Interviewer: The target is a transcriptional regulator, with this sequence: MEKQEIKDLLEIIDQQVSSSILGGMHEKYDELEQLGYIEIHKGAVQHSASLTAAGLAHLEELRHHSV

The starting nanobody is: QVQLVESGGGLVQAGGSLRLSCAASGRTPRILLVGWFRQAPGKEREIVGAILWATGASYYADSVRGRVTISRDYAQNTVYLQMNSLKPEDTAVYYCAAIVPRRTRGSGGEIRFDYWGQGTQVTVSS

Designer: Every structure here is predicted, and every binding outcome is computed from those structures rather than measured.

Interviewer: Numbering sequentially along each chain, what do I99N and I111H in the binder's CDR3 do?

Designer: They are predicted to impair binding severely and are dropped. Ile99 lies against target Ile12, and Ile111 against target Gln16 and Leu22. Polar replacements may suit these largely greasy contacts poorly, but the variant cannot be placed reliably.

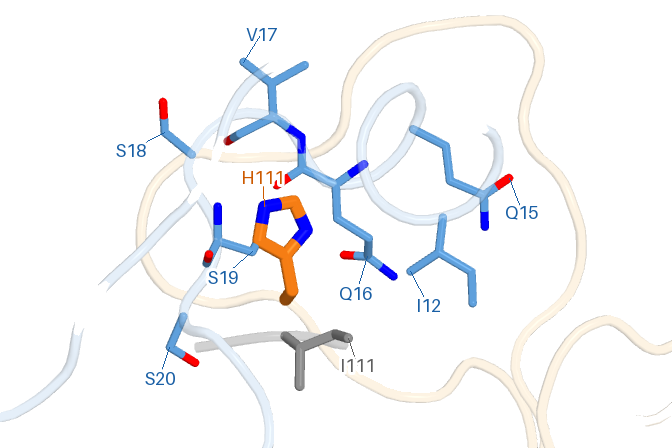
I111H overlaid on the earlier pose near target Gln16 and Ser20, with the old side chain gray, the new orange and target residues blue. Only one of the repeated predictions is pictured each time, with dashes for its possible hydrogen bonds; the description keeps to bonds found in a majority of the models.

Interviewer: What about R30N and L32Y in CDR1, with A54Y and Y59N in CDR2?

Designer: The modelled interaction gets much weaker, so we keep the start. The edits remove Arg30's salt bridge with target Asp8 and Tyr59's hydrogen-bonding side chain at target Glu5, while adding bulk beside target Ile12 and Gln4. With no dependable pose, the cause stays open.

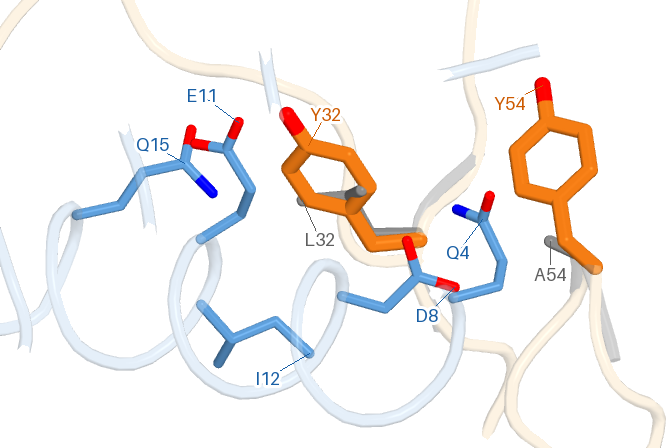
L32Y and A54Y near target Gln4, Glu11 and Ile12.

Interviewer: And I111S with R112I in CDR3?

Designer: The pair is predicted to be harmful and is discarded. Ile112 takes over Ile111's packing against target Gln16 and Leu22, but binder Gly108 and Gly109 lose their backbone bonds to target Val17 and Ser20. Shifting the hydrophobic side chain may unsettle the loop.

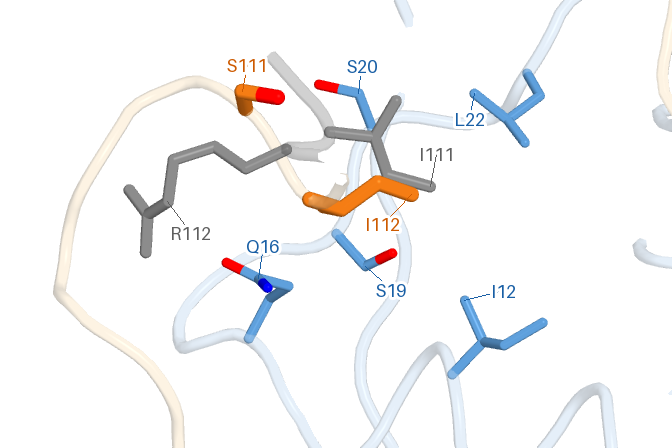
I111S and R112I near target Gln16, Ser20 and Leu22.

Interviewer: How do L52Y in CDR2 and G109S in CDR3 fare?

Designer: They are predicted to impair binding greatly, and neither stays. Leu52 nestles against target Glu5, Asp8 and Leu9, while Gly109 bonds to target Ser20. Either site may lack room, though no trustworthy pose emerges to show it.

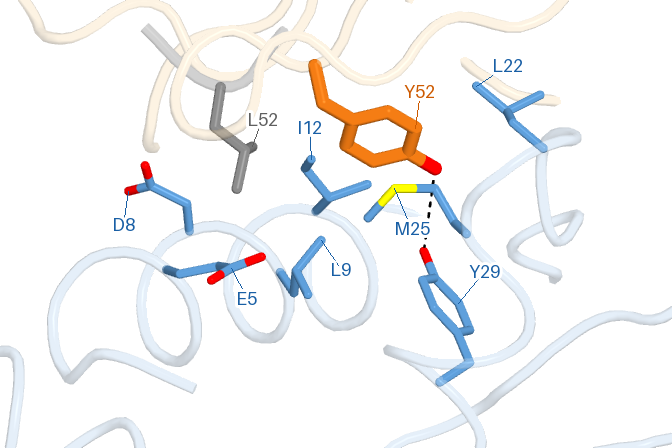
L52Y near target Glu5, Asp8 and Leu9.

Interviewer: What follows from G106Y and R112Q in CDR3?

Designer: This step is predicted to improve binding and becomes the working design. Tyr106 keeps glycine's backbone bond to target Gln15 and adds one to Val17, which binder Arg105 stops touching. Gln112 retains the backbone hydrogen bond to target Gln16. Better pairing with the target's strand may explain the gain, but neither edit is isolated.

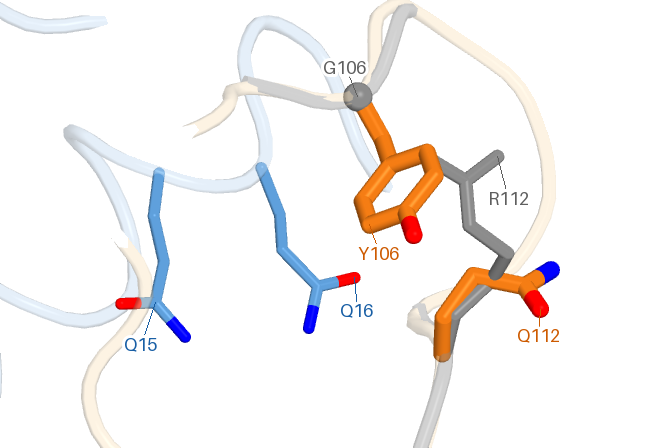
G106Y and R112Q near target Gln15 and Gln16.

Interviewer: And T55A in CDR2?

Designer: The modelled interaction gets stronger, so it joins the working design. Threonine contacts target Gln4; alanine also reaches Glu5 and makes a backbone hydrogen bond to Asp8. The smaller side chain probably lets the loop settle closer to that helix.

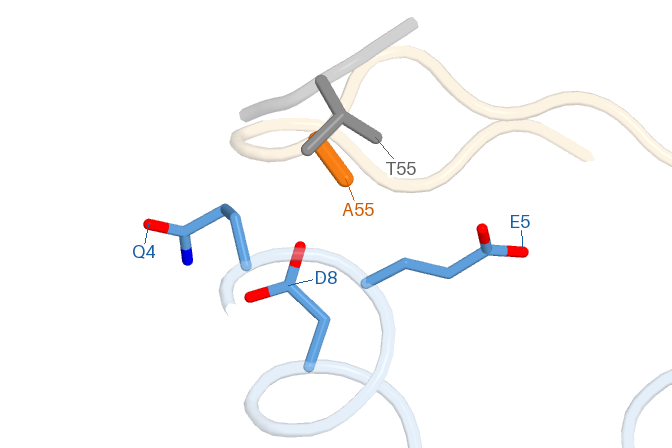
T55A near target Gln4, Glu5 and Asp8.

Interviewer: What does T104E in CDR3 do?

Designer: It is predicted to be harmless, but brings no gain and is left out. Both side chains only graze target Gln15, so the new charge presumably has little to act on.

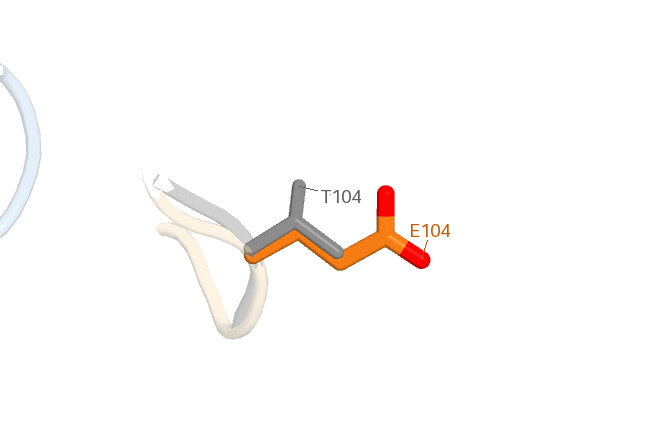
T104E, with no target residue close enough to draw.

Interviewer: How about Y59N with I111Y?

Designer: Together they are predicted to be very harmful and are dropped. Asn59 stays against target Met25 and Lys28 but loses tyrosine's hydrogen bond to Glu5. Tyr111 gains packing with target Ile12 and a hydrogen bond to target Tyr29. Those gains may not repay the lost bond, or the larger ring may strain CDR3.

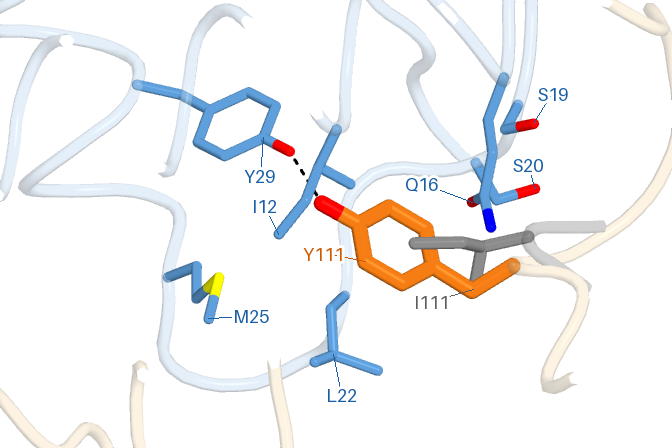
I111Y near target Ile12, Leu22 and Tyr29.

Interviewer: And A54K in CDR2?

Designer: Predicted binding is essentially unchanged, and alanine stays. Either residue rests against target Gln4, suggesting room for a flexible side chain but no reward for its charge.

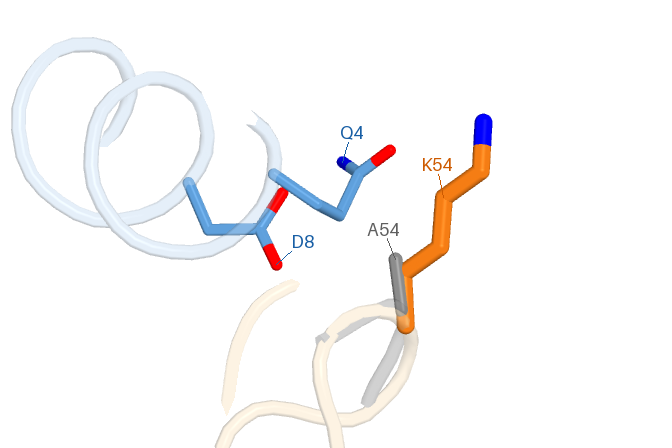
A54K near target Gln4 and Asp8.

Interviewer: What happens with L33W in CDR1 and Y59K?

Designer: The modelled interaction gets far weaker, so both are discarded. Tryptophan may be too large for Leu33's place against target Ile12, and lysine lacks Tyr59's flat ring for packing on target Met25. The variant has no reliable placement to check either idea against.

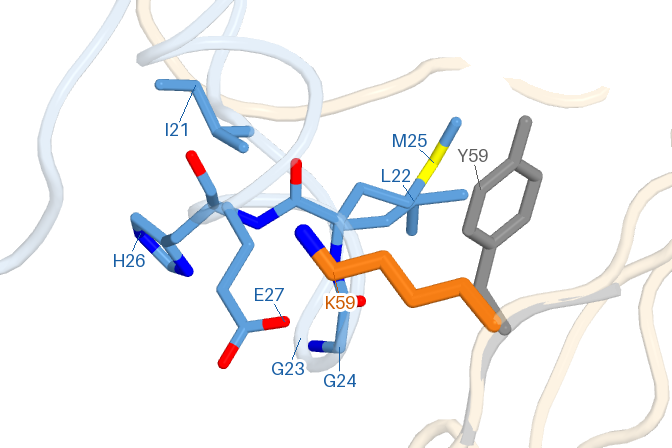
Y59K overlaid on the earlier pose near target Gly24 and Met25.

Interviewer: And R30H with Q112P?

Designer: They are predicted to impair binding and are not kept. His30 removes a positive charge near target Lys7 but finds no lasting contact. Pro112 touches target Gln16 without the former backbone bond, plausibly because proline has no amide hydrogen. Binder Val100 and Ile111 also lose backbone bonds to target Gln15 and Ser20.

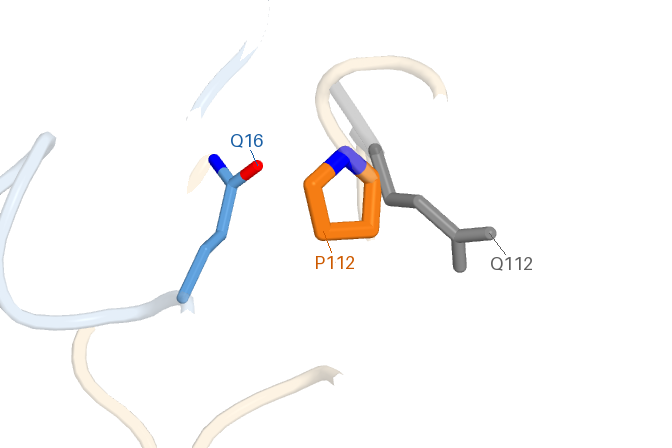
Q112P beside target Gln16.

Interviewer: What about L32N in CDR1, with P101L, T104E and G108S in CDR3?

Designer: The set is predicted to be helpful, and all four enter the working design. Asn32 keeps leucine's contact with target Ile12 and hydrogen-bonds to the backbone of Asp8. Leu101, replacing a proline that hardly reaches the target, takes over packing against target Glu11. Glu104 remains peripheral, Ser108 loses the backbone bond to target Val17, and binder Tyr106 gains a hydrogen bond to target Gln16. No single edit can take the credit.

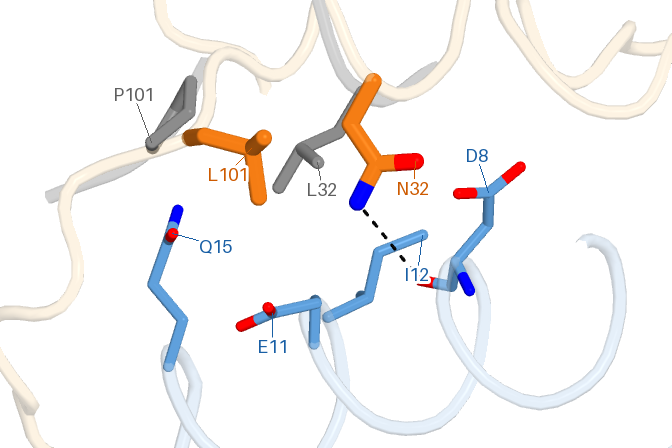
L32N and P101L near target Asp8, Glu11 and Ile12.

Interviewer: How does F113W in CDR3 fare?

Designer: The modelled interaction gets weaker, so phenylalanine stays. Both rings meet target Leu22, but binder Ile47 loses contact with target Gly23, and Ile111 its backbone bond to target Ser20. The bigger ring may displace its neighbours.

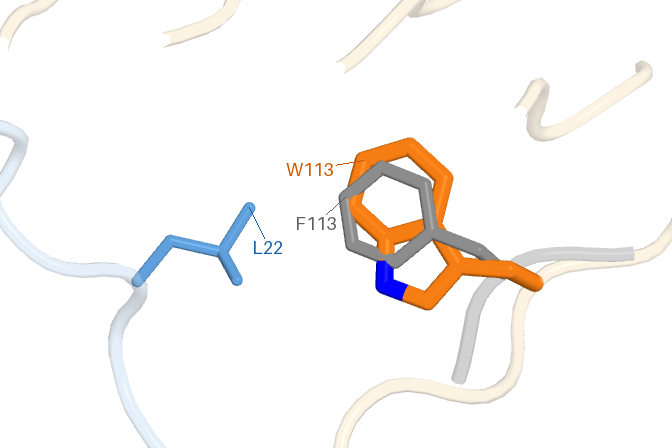
F113W beside target Leu22.

Interviewer: And I111S alone?

Designer: It is predicted to be harmful and is dropped. Ile111 bonds through its backbone to target Ser20, whereas serine holds no stable contact, and binder Tyr106 loses its bond to target Gln16. Isoleucine's shape probably helps seat the loop.

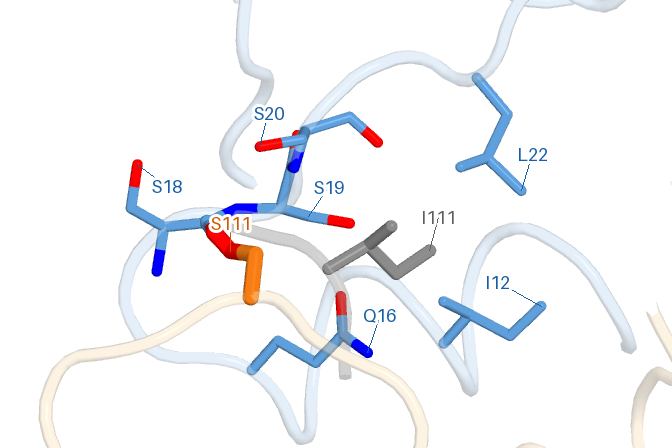
I111S near target Gln16, Ser20 and Leu22.

Interviewer: What about L52Y paired with S107R in CDR3?

Designer: This step is predicted to impair binding sharply and is rejected. Tyr52 keeps leucine's contacts and adds target Met25, while Arg107 gains a hydrogen bond to target Ser18. However, binder Ala55 loses its bond to target Asp8. Tyrosine may wedge CDR2 off the helix, which would fit both L52Y variants, though neither isolates it.

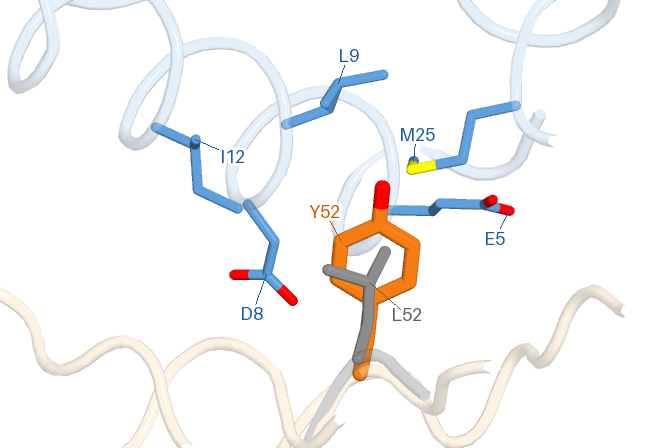
L52Y near target Asp8, Leu9 and Met25.

Interviewer: And R103Y with S108D in CDR3?

Designer: The modelled interaction weakens, and neither is kept. Position 103 has no persistent target contact either way, and 108 still only brushes the target's strand. Binder Arg105 shifts its packing from target Asp14 to Gln15, and Tyr106 loses its bond to target Gln16. The edited residues' own contacts don't explain the result.

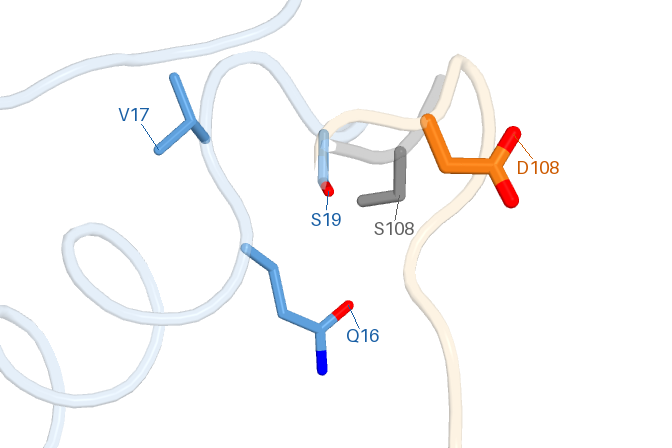
S108D near target Gln16, Val17 and Ser19.

Interviewer: Which design comes out best overall?

Designer: The working design carrying L32N, T55A, P101L, T104E, G106Y, G108S and R112Q, which has a confidently modelled interface and is predicted to bind far better than the start: QVQLVESGGGLVQAGGSLRLSCAASGRTPRINLVGWFRQAPGKEREIVGAILWAAGASYYADSVRGRVTISRDYAQNTVYLQMNSLKPEDTAVYYCAAIVLRRERYSSGEIQFDYWGQGTQVTVSS

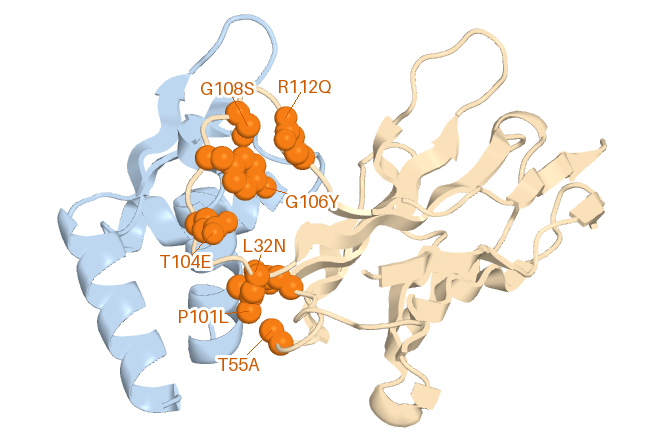
The whole final complex, target pale blue and binder pale orange, with side chains that differ from the start as orange spheres.

Interviewer: So what does this target want from a binder?

Designer: The predictions favor a CDR3 whose backbone bonds to target Gln15, Gln16, Val17 and Ser20, through binder positions 100, 102, 106, 109, 111 and 112. Around those bonds, they favor isoleucine at 111 and Phe113 against target Leu22, while Arg105 supplies a salt bridge to target Asp14.

Along the target's first helix, they favor modest hydrophobic side chains at binder Leu33 and Leu52, a small Ala55, and Tyr59 bonding to target Glu5. Polar Asn32 and greasy Leu101 also fit there, though of these only Ala55 is tested alone.

They disfavor serine at 111, tryptophan at 113, and combinations that enlarge 33 or 52, replace Tyr59 or put proline at 112. New side-chain contacts alone are a poor guide, since several variants gain them while losing existing hydrogen bonds and are predicted to bind less well.